# Substitutions in a minibinder against a Clostridium HK97 gp10 family phage protein

The target was an HK97 gp10 family phage protein from Clostridium.

Target sequence: MGFDISNLTEFEKDLLKLANDTMKKESTKFLKKSATKLSKEQKKEIKTINTGLNDEQKKLLLSKTKAGKVYKYEGKLSCRAFSGAVIKGKNENFYSLSGMINNGYVHRGGKNKDGKETFIEGQHFMESAQYIFEGTYYEEVQKFIDDMLDKGLN

Starting binder sequence: EDEVDDDDDEDFNVLRVPDSAKEWLRLMVESLFRRGNYDARELMDRFDSLMEAVELQDDNAMVRLVTNGDGDDDDDDDRRRRRQ

Predicted starting complex, target first:
């Protein structure tokens, strides 16, 4: 005997309806809100950077920090938190300011007067932001689920 | 002052949630169990049957990955050739 849907209780039917009909829309909203919160944590971490980032660059980095659009990737809904700040280099090339500051970059010439390459250490504010954000994220997911259950199951 | 030598690095944080009814149902059942709900405990006993019902109704159609953004345009497309 295979599975018989007609044997489900009203509670089980309501739960299936919630999972099938409501959760896709509500989880999209939750994901965007969560990514926005993560981007605010990124801004907090950027503000603590004291070296290697002048005030104009810091303002630019902060002004472009945000949550991206929700998209699908490998069976999951996804949303990025990132900074779109760019700076202009030589030959009309553009560089990601957030990538440079976060991961580090090679500096050539300049104040060293030796012409040698110097690696400028990354600040890793994306990793720091993620770590702090994850400290409360599981509880926020649980609250989201509980709110959906309370609303969907009367 | 000096030219950036490693300009293909970019970083972002990404959050992901399930896009399937099956996974949301599992999470909801786990939450009901932790809350001590009577029906949730009976539901755990029927968990296999309930998941089969979700699979019969679940549309597990495609997730499309779109990777664009070779310019300095909008924010989602500003990530230079490192999209997933």
């Amino acid at each position: 005997m295979g599975f018989d849907i007609s044997n489900l209780t009203e509670f089980e039917k309501d739960l299936l309806k919630l999972a099938n009909d409501t959760m896709k829309k509500e989880s999209t909203k939750f994901l965007k809100k969560s990514a926005t919160k993560l981007s605010k944590e990124q801004k907090k971490e950027i503000k603590t950077i004291n070296t290697g980032l002048n005030d104009e660059q810091k303002k630019l980095l902060l002004s472009k920090t945000k949550a991206g659009k929700v998209y699908k990737y490998e069976g999951k809904l996804s949303c990025r938190a990132f900074s779109g700040a760019v700076i202009k280099g030589k030959n009309e090339n553009f560089y990601s300011l957030s990538g440079m500051i976060n991961n580090g970059y090679v500096h050539r010439g300049g104040k060293n007067k030796d012409g040698k390459e110097t690696f400028i250490e990354g600040q890793h504010f994306m990793e720091s932001a993620q770590y702090i954000f994850e400290g409360t994220y599981y509880e926020e997911v649980q609250k989201f689920i509980d709110d959906m259950l309370d609303k969907g199951l009367n | 002052e000096d030219e950036v030598d490693d300009d293909d690095d970019e970083d972002f944080n990404v959050l992901r949630v399930p896009d399937s009814a099956k996974e949301w149902l599992r999470l909801m059942v786990e939450s009901l169990f932790r809350r001590g709900n009577y029906d949730a405990r009976e539901l755990m006993d029927r968990f296999d049957s309930l998941m089969e019902a979700v699979e019969l109704q679940d549309d597990n159609a495609m997730v499309r990955l779109v990777t664009n953004g070779d310019g300095d345009d909008d924010d989602d497309d500003d990530r230079r050739r490192r999209r997933q």

All structures and outcomes below were computed, and none was tested experimentally.

## L27F and L43Y

Introducing L27F and L43Y gave a predicted decline in binding, so the starting design was kept. F27 stayed against target I145, while Y43 lay on target F11 where leucine had met E12. The pose shifted, and binder N13 lost its hydrogen bonds to target Q42 and the M126 backbone, so the cost may have arisen away from the substituted sites.

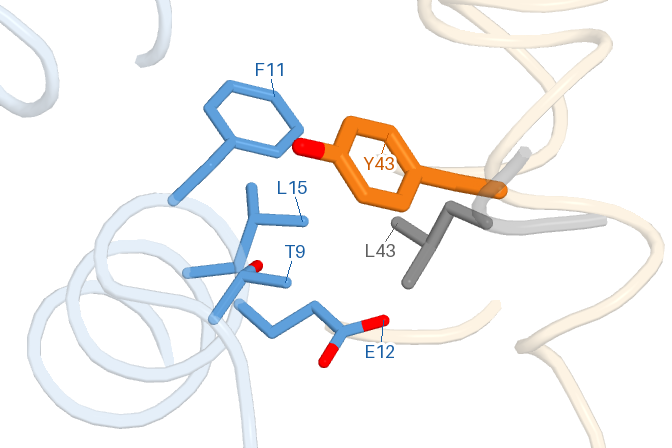
L43Y near target F11, E12 and L15, with the old side chain gray, the new one orange and target residues blue. The close-ups each come from a single predicted structure, whose polar contacts are dashed; the text goes by what most predictions agree on, which may be fewer bonds.

## N13F and D19S

The N13F/D19S mutant was predicted to bind about as well as the starting design and was not adopted. F13 gave up hydrogen bonds to target Q42 and M126 but kept backbone pairing with A81 and packed against Q130. S19 exchanged a salt bridge with target K72 for hydrogen bonds to the G75 backbone. The new contacts may have offset the losses.

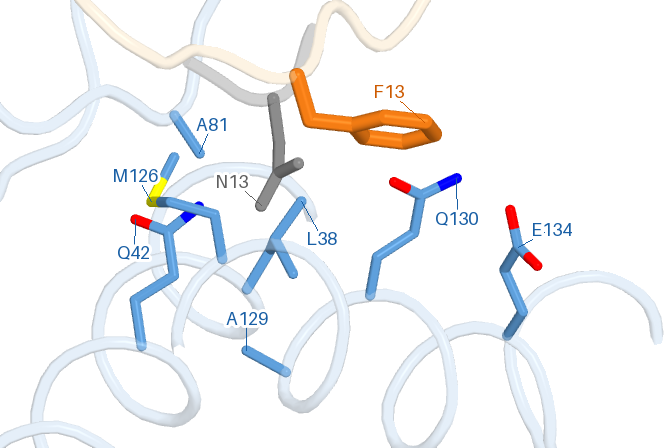
N13F with target L38, Q42, A81, M126 and Q130.

## P18K and V63F

The predicted outcome for P18K with V63F was a large loss, and both were dropped. Binder P18 had only grazed target S27, and V63 had made no stable contact. The mutant could not be placed reliably on the target, a result those contacts did not explain.

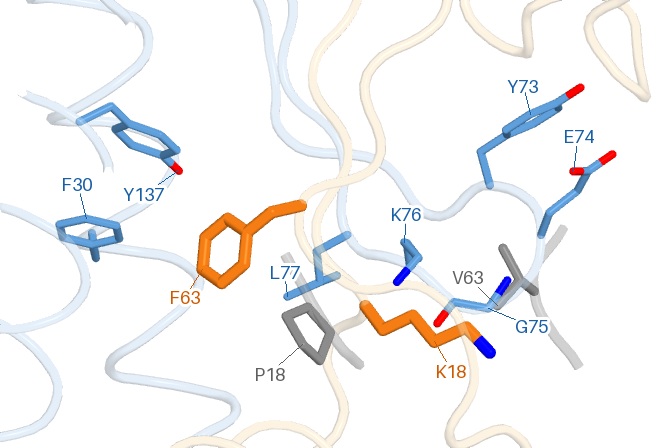
V63F and P18K superposed on the earlier pose, with target F30, Y73, K76 and L77.

## R46S and A53I

Tighter binding was computed for R46S with A53I, and this mutant became the best design so far. R46 had formed a salt bridge with target E12 and a hydrogen bond to the N7 backbone; in a shifted pose, S46 hydrogen-bonded to E12. Position 53, in the second helix, moved from target F3 onto L8 and L16, leucines that plausibly suit a larger hydrophobic partner. Binder L32 also reached target L153. Neither substitution was tested alone.

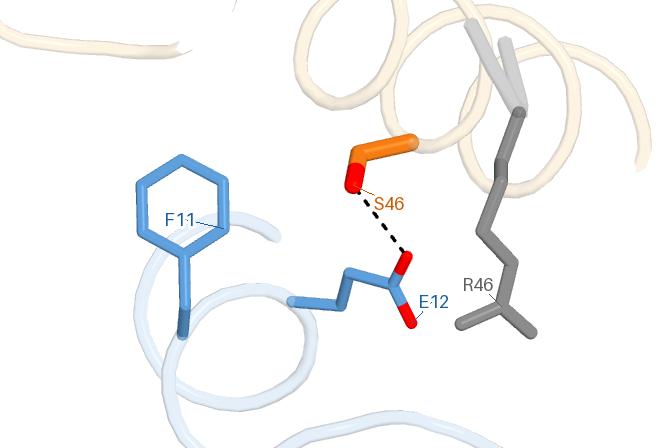
R46S with target F11 and E12, the previous binder superposed on the mutant's pose.

## A21V and M28V

Introducing A21V and M28V into the first helix produced a steep predicted decline, and neither was kept. V21 retained target N20 but lost A19. M28 had reached among target L15, L18, A19, M23 and L149, whereas V28 missed L15 and A19. Valine was probably too short for this hydrophobic pocket, and its branching also suits a helix poorly.

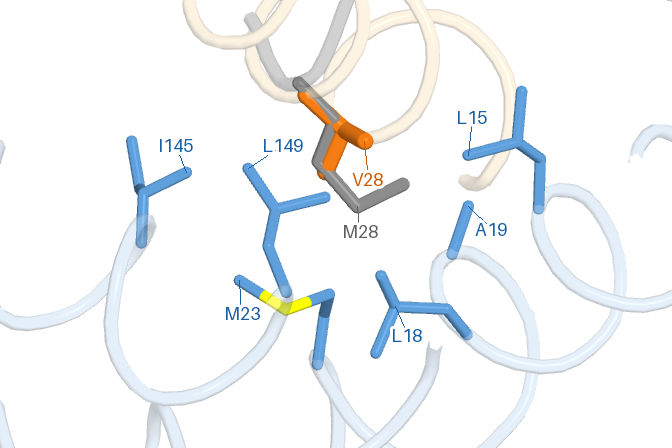
M28V among target L15, L18, A19, M23 and L149.

## L32I and R81A

The L32I/R81A mutant was predicted to be a much weaker binder than the best design so far and was discarded. I32 kept target F11, L15 and L149 but lost L153. Binder position 81 had no lasting contact before or after. This suggested sensitivity to side-chain shape at 32, although the contact change was small for so large an effect.

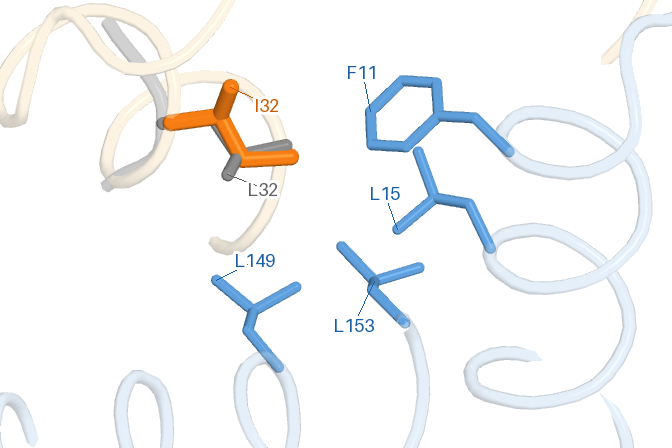
L32I with target F11, L15, L149 and L153.

## M28W and Q57I

For M28W with Q57I, the predicted outcome was a heavy loss, and the pair was rejected. Binder M28 had occupied the pocket around target L18 and M23, and Q57 had rested on target F3. The mutant's position on the target was uncertain. A rigid indole may not fit where flexible methionine did.

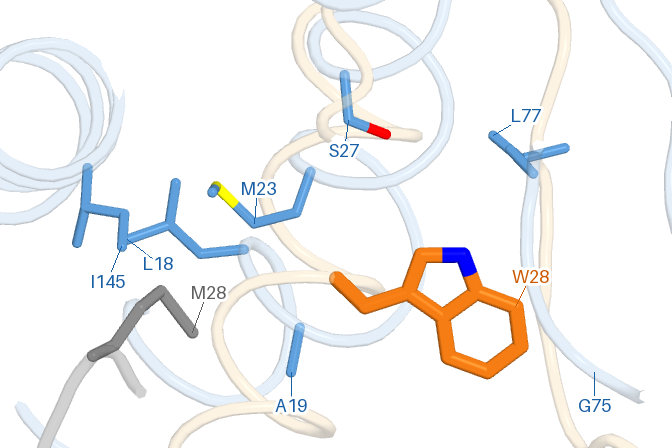
M28W superposed on the earlier pose, with target L18, A19, M23 and I145.

## L32I and R35Y

Far weaker binding was computed for L32I with R35Y, which were not retained. No dependable pose emerged. Binder R35 had formed salt bridges with target D146 and D150, which neutral tyrosine cannot replace. However, L32I had already appeared in another poorly ranked mutant, so the lost charge could not be singled out.

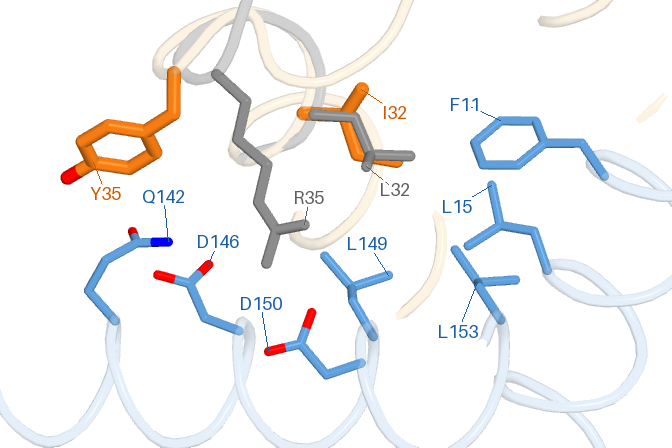
L32I and R35Y with target F11, D146, L149, D150 and L153.

## L15I and I53H

Introducing L15I and I53H gave no appreciable shift in predicted binding, and the best design so far stood. On the binder strand, I15 kept backbone pairing with target C79 and packing against S34, A35, L38 and F133, and added L31 and Y137. The more polar H53 lost target L16 and only brushed L8 as the pose moved. Opposing effects may have cancelled.

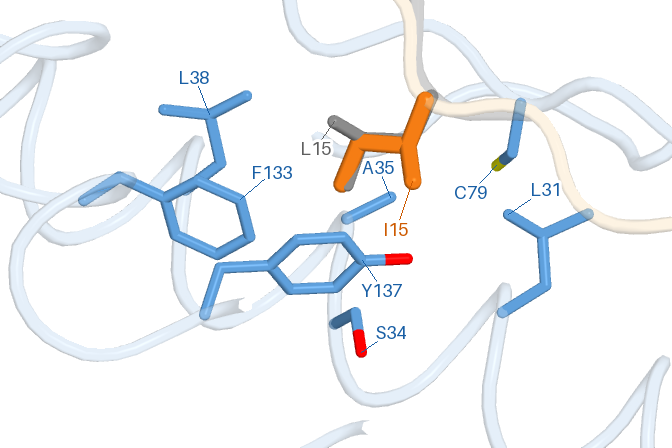
L15I with target L31, L38, C79, F133 and Y137.

## D19S and A21H

The D19S/A21H mutant was predicted to bind much more weakly and was set aside. S19 lost the salt bridge to target K72 but stayed on K76 and L77. Binder A21 had sat against target A19 and N20, which H21 hardly touched. Because D19S had appeared in a neutral mutant earlier, the added bulk at 21 was the likelier cause.

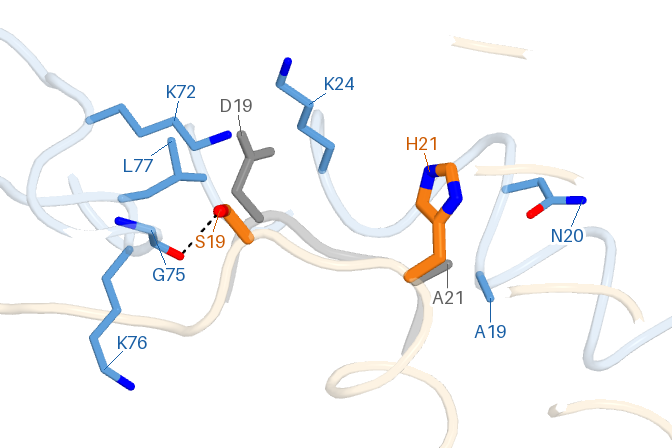
D19S and A21H with target A19, N20, K72, G75 and K76.

## M28K and Y38A

The predicted outcome for M28K with Y38A was a severe loss, and neither was carried forward. The mutant had no reliable pose. Lysine would bring a charge into the hydrophobic pocket that held binder M28, and alanine removed the ring that had lain on target F11. Either could have been responsible.

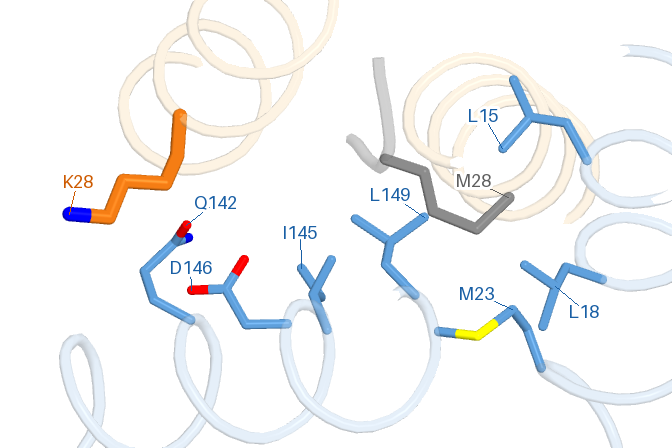
M28K superposed on the earlier pose, with target L15, L18, M23 and L149.

## D2L and L50F

Weaker binding was computed for D2L with L50F, so both were dropped. L2 reached target M100 and Y105, where aspartate had made no stable contact. Binder L50 had packed against target L8, E12, L15 and L16, but F50 kept only L8 and E12, and the pose shifted. The ring apparently fitted this surface less well than leucine.

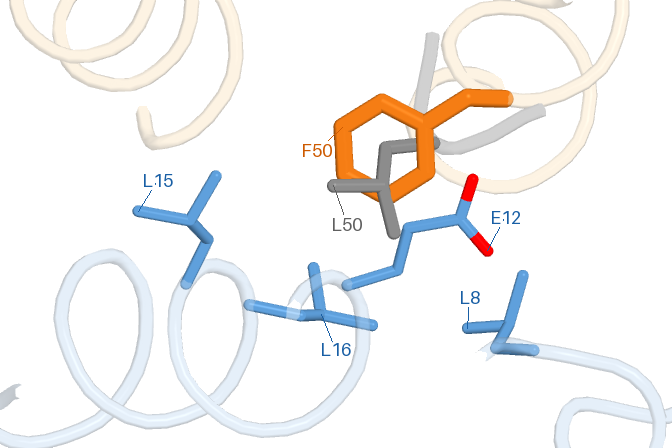
L50F with target L8, E12, L15 and L16.

## L15F and R34N

Introducing L15F and R34N led to a predicted decline, and the pair was not kept. F15 preserved leucine's contacts and added target Y137, but nearby binder V17 came off target L77. N34 lost the hydrogen bond that arginine had made to target Q142. Crowding along the strand or the shorter reach at 34 could account for the result.

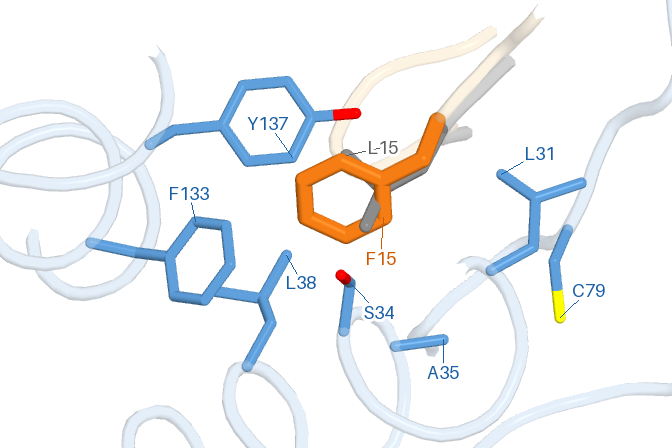
L15F with target S34, A35, L38, F133 and Y137.

## S31E and L50F

The S31E/L50F mutant was predicted to be weaker than the best design so far and was rejected. Binder S31 had hydrogen-bonded to target D146. E31 packed against I145, D146 and L149 but placed a negative charge beside the aspartate, which was probably repulsive. The pose shifted and F50 again lost target L15 and L16, so the glutamate's share remained unclear.

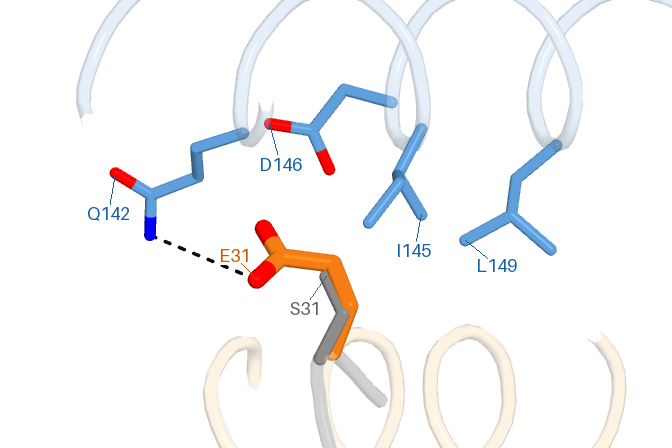
S31E with target Q142, I145, D146 and L149.

## D11V and S49R

The predicted outcome for D11V with S49R was a gain, making this the best design so far. Neither binder position had held a steady contact in the preceding design. V11 paired its backbone with target S83 and packed against S83, S98 and M126, consistent with valine's preference for strands. R49 lay on target F3, formed a salt bridge with E12 and hydrogen-bonded to the N7 backbone, restoring polar contacts once made by binder R46. Either or both may have contributed.

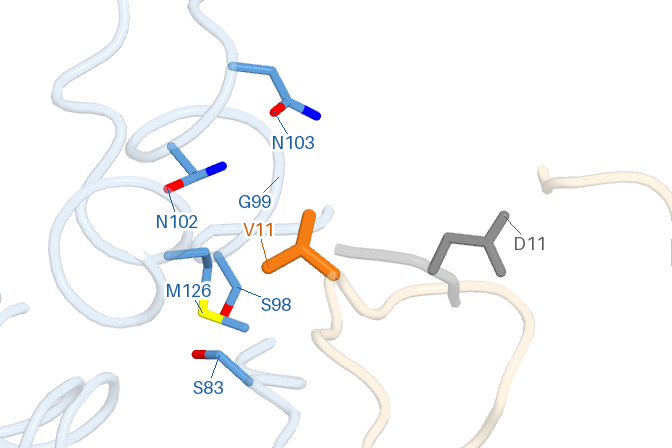
D11V with target S83, S98 and M126, the previous binder superposed on the mutant's pose.

## D9F and R16S

Essentially unaltered binding was computed for D9F with R16S, and they were not adopted. F9 kept the backbone hydrogen bond to target S96 and added packing on V86, F94 and S96. S16 lost arginine's contact with target Y73 but still touched K76 and hydrogen-bonded to S78. Packing gained at one site may have balanced that lost at the other.

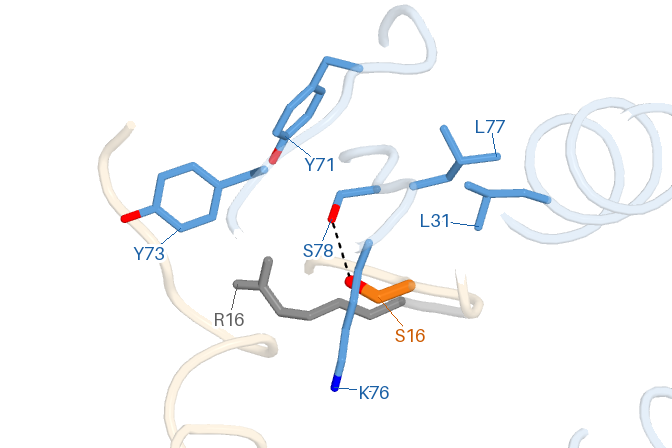
R16S with target Y73, K76 and S78.

## V4E and D19A

Introducing V4E and D19A brought no real shift in predicted binding, and neither was retained. Binder position 4 had no persistent contact with either side chain. A19 lost the salt bridge to target K72, stayed against K76 and L77, and gained a backbone hydrogen bond with G75. The salt bridge therefore appeared dispensable.

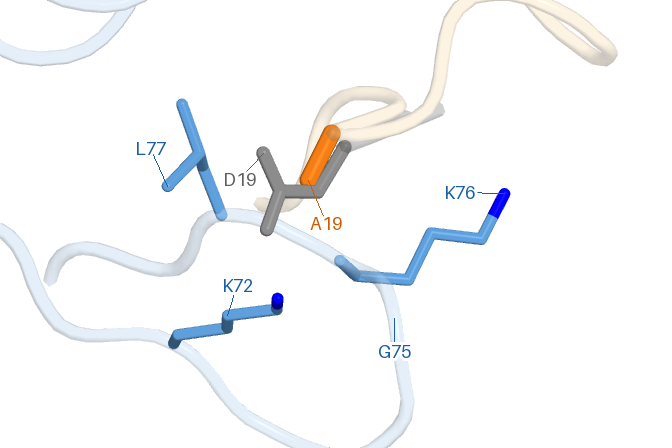
D19A with target K72, G75, K76 and L77.

## Final design

The best design overall carried D11V, R46S, S49R and A53I. It was predicted to bind far better than the starting design, with a confidently modelled interface.

Final binder sequence: EDEVDDDDDEVFNVLRVPDSAKEWLRLMVESLFRRGNYDARELMDSFDRLMEIVELQDDNAMVRLVTNGDGDDDDDDDRRRRRQ

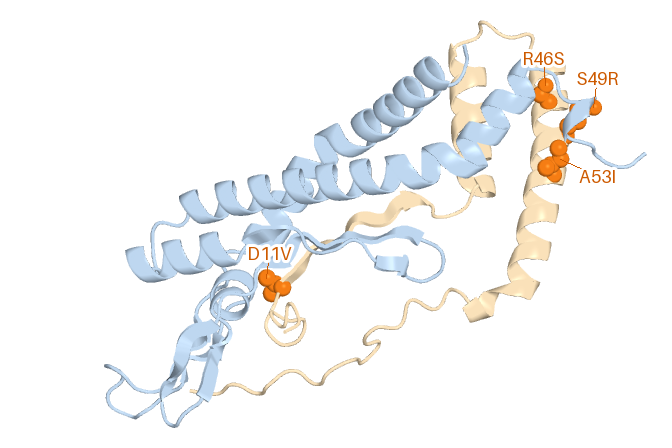
The final complex, with the target pale blue, the binder pale orange and side chains that differ from the start as orange spheres.

## What the predictions favored

The predictions favored a binder strand whose backbone at positions 11, 13, 15 and 17 paired with target S83, A81, C79 and L77. Valine suited position 11, and leucine or isoleucine suited 15, facing target L38 and F133. Side chains at binder positions 9, 13, 16 and 19 appeared more permissive.

The first helix appeared least tolerant. The preferred residues were a small alanine at 21, methionine at 28 in the pocket around target L18 and M23, and leucine at 32 against target F11, L149 and L153. Every mutant that altered these positions was predicted to bind far worse, although each carried a second substitution. Binder W24, never varied, packed against target M23, F144 and I145. Alongside these, binder S31 and R35 complemented acidic target D146 and D150, and R34 reached Q142.

In the second helix, the predictions favored aliphatic L50 and I53 against the target leucines around L8 and L16, with S46 and R49 engaging target E12. They argued against added bulk at binder position 21, a short, bulky or charged replacement at 28, isoleucine at 32 and phenylalanine at 50, and more tentatively against a negative charge at 31 or removal of the arginines at 34 and 35.